A surface that mixes exposed aromatic rings with charged side chains and bare glycine backbone poses a chemical problem: a binder has to cover the greasy parts without stranding the polar groups beside them. The target here, a zinc finger CHC2-type domain-containing protein from Alphaproteobacteria bacterium BRH_c36, offered such a site to a nanobody.

Target sequence: MVRAMKRTTTMTVLDNIKASVPIDIALAHYGITLKVSGNRLTGVCPIHHGSNKRAFVVSADRRAWYCFGDCRRGGSVLDLVMTLENCSLSEAGDRLADRYGVKP

Starting nanobody: EVKLVESGGGLVQPGGSLRLSCAASGSIDNLLGIGWYRQTPGKQRDLVADIVFGTLIKYGDSVKGRFTISRDNTKNTVYLQMNSLKPEDTAVYYCYGQDEDSRRYWGQGTQVTVSS

Co-folded model of the target and the binder:
Amino acid sequence: MVRAMKRTTTMTVLDNIKASVPIDIALAHYGITLKVSGNRLTGVCPIHHGSNKRAFVVSADRRAWYCFGDCRRGGSVLDLVMTLENCSLSEAGDRLADRYGVKP
Amino acid sequence: EVKLVESGGGLVQPGGSLRLSCAASGSIDNLLGIGWYRQTPGKQRDLVADIVFGTLIKYGDSVKGRFTISRDNTKNTVYLQMNSLKPEDTAVYYCYGQDEDSRRYWGQGTQVTVSS
Repeated sequence: MVRAMKRTTTMTVLDNIKASVPIDIALAHYGITLKVSGNRLTGVCPIHHGSNKRAFVVSADRRAWYCFGDCRRGGSVLDLVMTLENCSLSEAGDRLADRYGVKP
Repeated sequence: EVKLVESGGGLVQPGGSLRLSCAASGSIDNLLGIGWYRQTPGKQRDLVADIVFGTLIKYGDSVKGRFTISRDNTKNTVYLQMNSLKPEDTAVYYCYGQDEDSRRYWGQGTQVTVSS
């Protein structure tokens, strides 16, 4: 498989981003603060903004999120930025790397 | 990539019980969520139950208290124990999974029929 374009973000950088940028730190960029619930974080989903104040959950290690409300989806910090900023994986990677200083 | 295969469906009388199994070809430890949806003809798939982050369980309102989801990591399998079955539970039951990259995986489904 041959990549047809130059990108500023590689798979190694994407792996480093997922390992280095906790979901709650990424959400702070948008002014979003979640509540502690046991070893997890919970709050209103920042994607669909439903009425369930516990619909959005962040894992104990802060590396994954999931919405139990209308979204019924989850992912990494990359998927979060892709969704909130309506951008591609490559763009989300570039933005997170620049925003938080993540190197290859 | 994960392939999901359901088994255990069948015909059962009202009030009866069935246990569904979902065998995964890849490690279920890499999945954010795994569980069950069901579908009647002409309708959308409805959540029955799922396990997210390995331990956080959610049930659909119509099955709470009657169905129990569990997983066996050594067998790479998720189970749905269905008790007190009603005719309204008649549907095709699909195993479903979601990975860390938001990819969704569906099994081919197993028929459950609750009838006298």

All structures and outcomes were computed, and none was measured in an experiment. Residues are numbered sequentially along each chain, without an antibody numbering scheme, and every mutation is in the nanobody.

## Trial 1: G33A

G33, in CDR1, had no stable contact with the target. Replacing it with alanine was predicted to boost binding. The new methyl group rested against target Y66, probably filling a small gap, and the nanobody's L32 gained contact with target A64. G33A was carried forward.

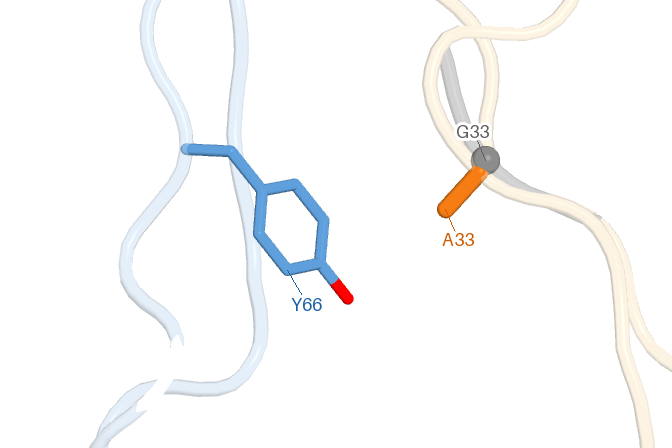
G33A beside target Y66, with the old side chain in gray, the new one in orange and target residues in blue. In every panel, a dashed line is a polar contact in that particular model; the text counts only contacts that most of the models share.

## Trial 2: T55D

In CDR2, T55 hydrogen-bonded to target R40. With aspartate there, predicted affinity increased over the running best. The hydrogen bond became a salt bridge, and this charge pairing apparently outweighed the loss of L32's contact with target A64. D55 joined A33 in the running best.

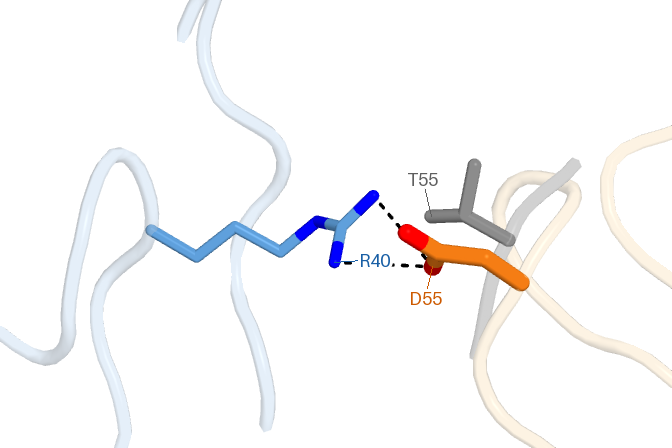
T55D and target R40.

## Trial 3: F53G

The CDR2 ring of F53 lay against target V57, S59, A64, W65 and Y66. The glycine variant was expected to be a far weaker binder. It could not be placed reliably on the target, suggesting that the ring anchored the interface.

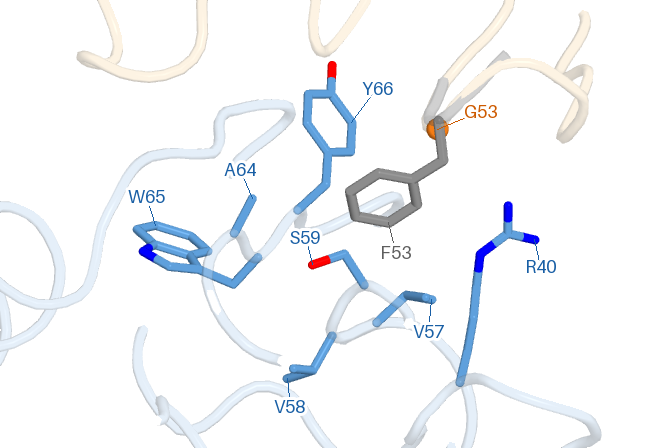
F53G, overlaid on the earlier design's pose, with target V57, S59, A64, W65 and Y66.

## Trial 4: D55V

Valine replaced the aspartate that paired with target R40, and predicted affinity decreased. V55 only grazed the arginine. Having neither threonine's hydroxyl nor aspartate's charge, it probably had little to offer a guanidinium group. D55 stayed.

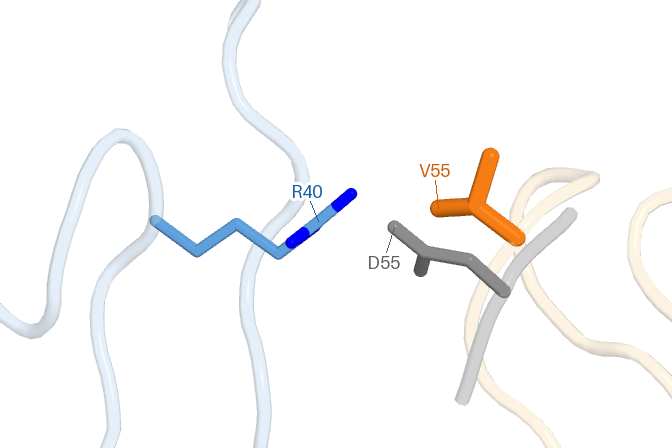
D55V next to target R40.

## Trial 5: A33P

A33 touched target Y66. Proline in its place was predicted to diminish binding sharply. P33 still met Y66, but the nanobody's L32 lost that ring, and its R104 lost a hydrogen bond to the backbone of target R72. Proline's rigid backbone may have shifted the fit well beyond the mutated position.

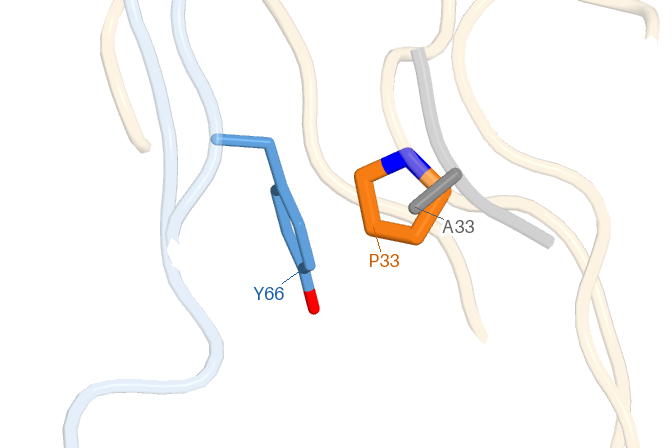
A33P against target Y66.

## Trial 6: S102T

S102, in CDR3, hydrogen-bonded to the backbone of target G74. The threonine variant was expected to be a weaker binder. T102 leaned on target D79 and the nanobody's F53 reached target V58, but the G74 bond disappeared, as did a backbone hydrogen bond between nanobody E100 and target S76. Threonine retains a hydroxyl, so its extra bulk was the likelier problem.

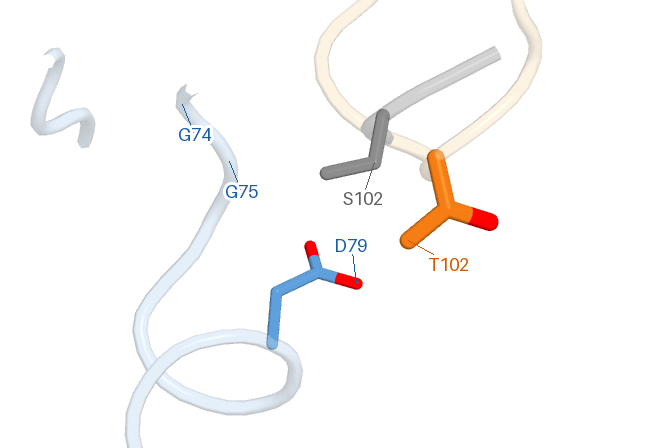
S102T with target G74, G75 and D79.

## Trial 7: S102I

Isoleucine was substituted for the same serine, the partner of target G74. Predicted affinity decreased steeply. I102 pressed against target D79 without bonding to G74. A bulkier group with no hydroxyl, set beside a carboxylate, would plausibly fit even less well than threonine. S102 was retained.

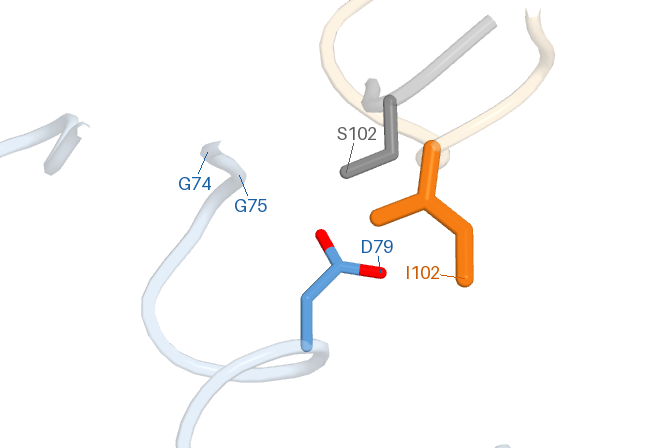
S102I near target G74, G75 and D79.

## Trial 8: V52W

V52, in CDR2, nestled against target Y66 and F68. Changing it to tryptophan was predicted to diminish binding greatly. No dependable binding geometry emerged, perhaps because the indole was too large for the space beside the two rings.

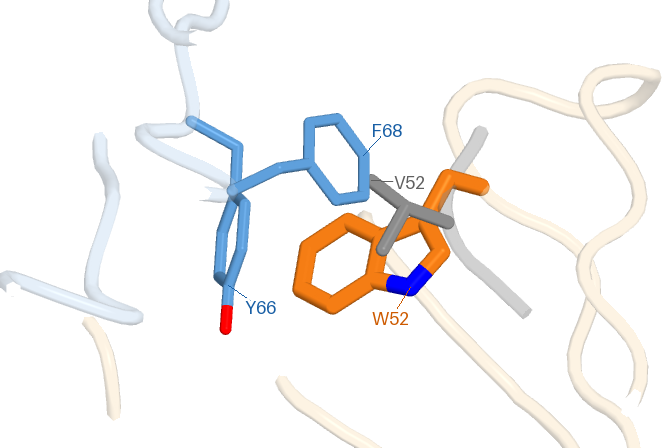
V52W with target Y66 and F68.

## Trial 9: F53N

Asparagine replaced the phenylalanine that spanned target V57, S59 and A64 through Y66. This design was expected to be a much weaker binder, and its position on the target was uncertain. A short polar amide presumably could not supply the ring's broad nonpolar face.

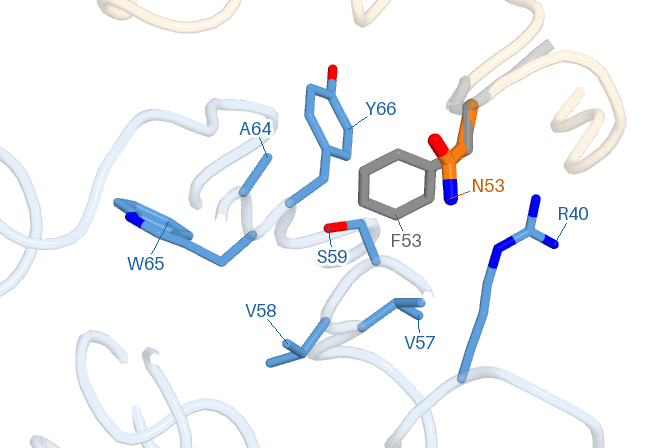
F53N, superimposed on the earlier design's pose, with target V57, S59, A64, W65 and Y66.

## Trial 10: F53T

Threonine was next to take the place of F53 on that patch of the target. Predicted affinity decreased drastically, again with no trustworthy model of the complex. Together, the substitutions suggested a need for a large hydrophobic side chain, although they did not separate size from aromaticity. F53 remained.

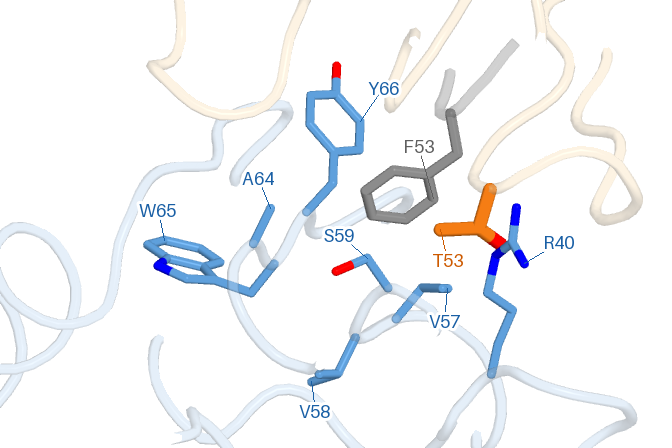
F53T among target V57, S59, A64, W65 and Y66.

## Trial 11: L32E

In CDR1, L32 touched target Y66 and G74. Glutamate was predicted to diminish binding. E32 kept both contacts and even added a hydrogen bond to the backbone of target G75, so the contacts alone did not explain the result. Partly burying a charge may have cost more than the bond returned.

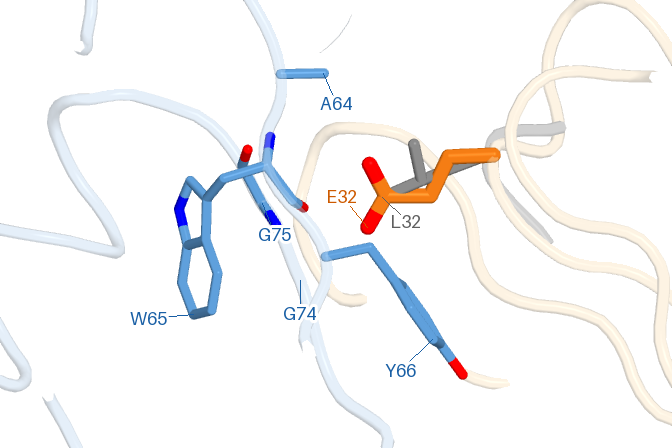
L32E with target Y66, G74 and G75.

## Trial 12: D50W

D50, in CDR2, had paired with target R72 in the starting design, but in the running best it only brushed target Y66. With tryptophan, predicted affinity decreased. W50 lay against target F68 and the nanobody's F53 picked up target V58. These gains left the outcome unexplained, though crowding or the loss of an acid near R72 could have contributed.

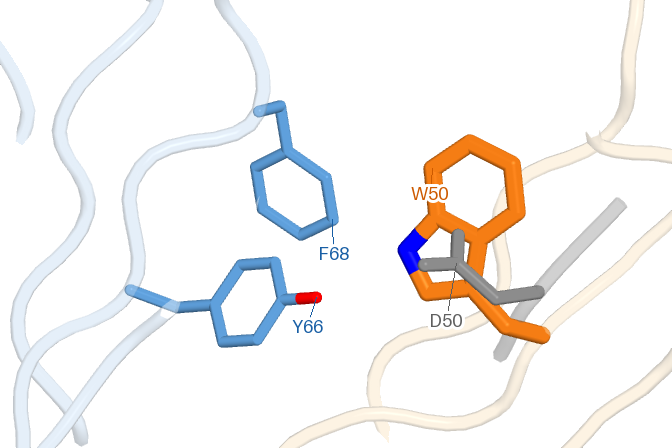
D50W beside target Y66 and F68.

## Trial 13: L56F, K58M and S102R

In CDR2, L56 contacted target R40 and F68, and K58 also lay on F68. In CDR3, S102 bonded to target G74. The variant carrying L56F, K58M and S102R was expected to be a weaker binder.

F56 and M58 preserved the old contacts, while F56 added target V57 and F53 added target V58. R102 traded the G74 bond for a salt bridge with target D79, and nanobody E100 lost its backbone bond to target S76. Those losses echoed S102T, but no single mutation could be blamed. None was kept.

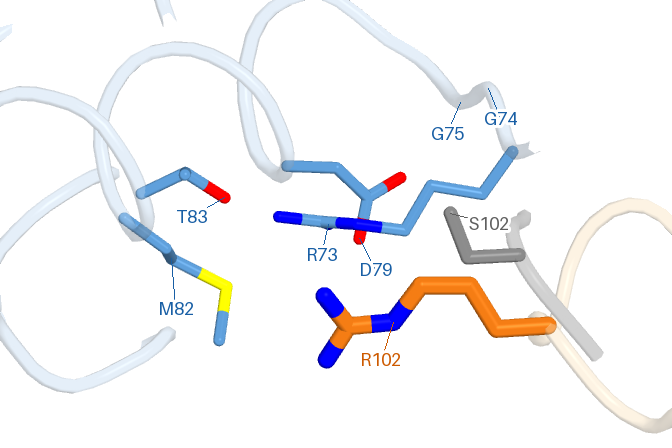
S102R with target G74, G75 and D79.

## Trial 14: Q98E

Q98, in CDR3, rested on target R73 and hydrogen-bonded to the backbone of G74. Glutamate left predicted affinity essentially unchanged. E98 kept the backbone bond but lost the R73 contact and formed no salt bridge, so a nearby arginine apparently did not guarantee a reward for adding an acid. Q98 stayed.

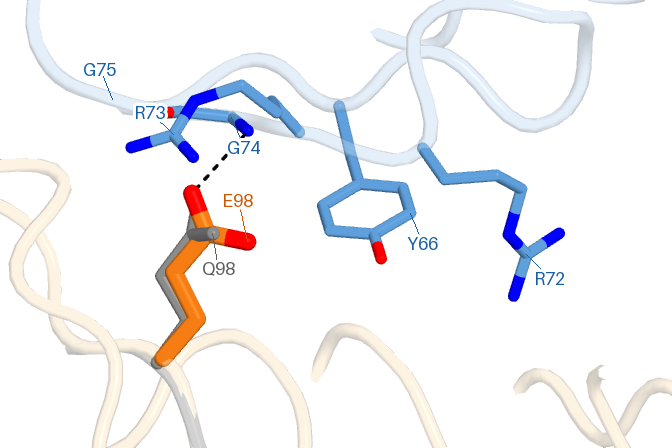
Q98E near target R72, R73 and G74.

## Trial 15: K58S

K58 lay against target F68. Shortening it to serine was predicted to boost binding greatly. S58 made only glancing contact with target F68 and R72, while the nanobody's S102 gained contact with target D79. The benefit may have come from removing a long, positively charged side chain near R72. K58M had also removed that charge, but its accompanying mutations obscured its effect. K58S entered the running best.

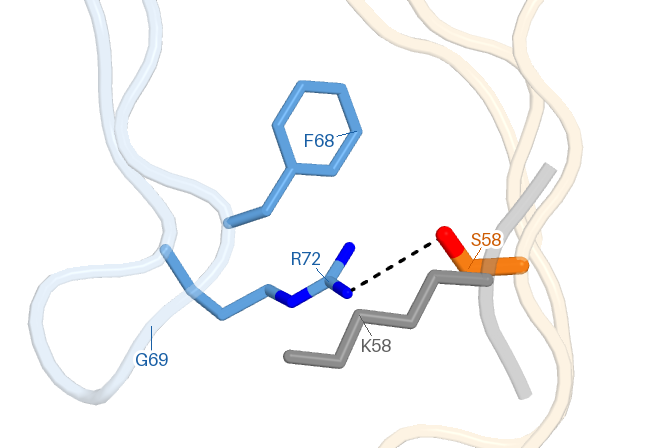
K58S with target F68, G69 and R72.

## Trial 16: L56Q, E100Y and R104E

L56 touched target R40 and F68. In CDR3, E100 shared a backbone hydrogen bond with target S76, and R104 by now only skimmed target C71, R72 and R73. With L56Q, E100Y and R104E together, predicted affinity increased.

Q56 hydrogen-bonded to R40 and stayed on F68, which the nanobody's F53 now also reached. Y100 kept the backbone bond and added packing against target A64. E104 had no lasting contact, though it may have eased repulsion from the target's arginines. The individual contributions could not be separated, and all three were kept.

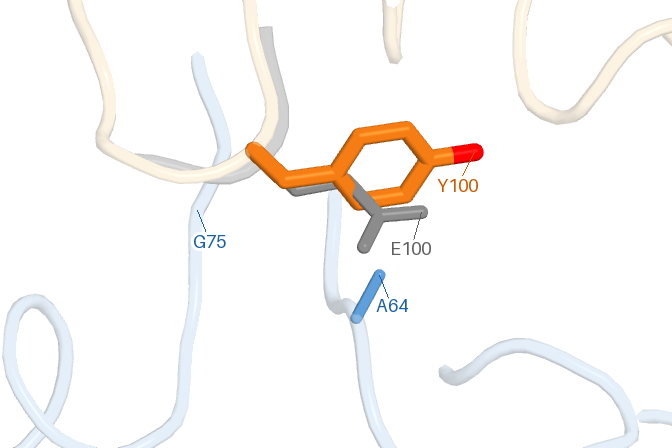
E100Y beside target A64 and G75.

## What the target wants from a binder

The best design overall combined G33A, T55D, L56Q, K58S, E100Y and R104E. It had a confidently modelled interface and was expected to be a far stronger binder than the starting nanobody.

Final nanobody: EVKLVESGGGLVQPGGSLRLSCAASGSIDNLLAIGWYRQTPGKQRDLVADIVFGDQISYGDSVKGRFTISRDNTKNTVYLQMNSLKPEDTAVYYCYGQDYDSREYWGQGTQVTVSS

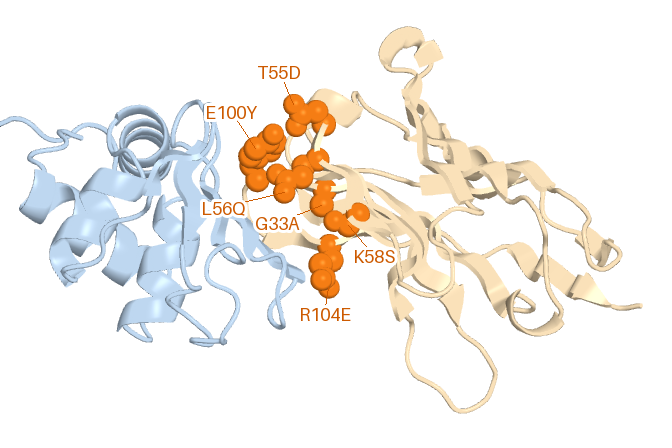
The final complex, with the target in pale blue, the nanobody in pale orange and the side chains that differ from the start as orange spheres.

The predictions favored a fitted hydrophobic core: the large F53 ring on the target patch around V57 and A64 to Y66, with the nanobody's L32, small A33 and compact V52 around target Y66. At the basic edge, they favored an acid at nanobody position 55 for target R40, and serine over lysine at 58. Nanobody D50 paired with target R72 in the final model.

In CDR3, the favored arrangement had Q98 and the small, polar S102 bonded to the backbone of target G74. Position 100 bonded through its backbone to target S76, and D101, never varied, paired with target K18. Q56, Y100 and E104 were supported only as a set.

The predictions argued against shrinking nanobody F53, enlarging S102, or placing tryptophan at 50 or 52, proline at 33, glutamate at 32 or valine at 55. Added contacts did not reliably raise predicted affinity, which seemed to depend more on matching size and charge to each spot.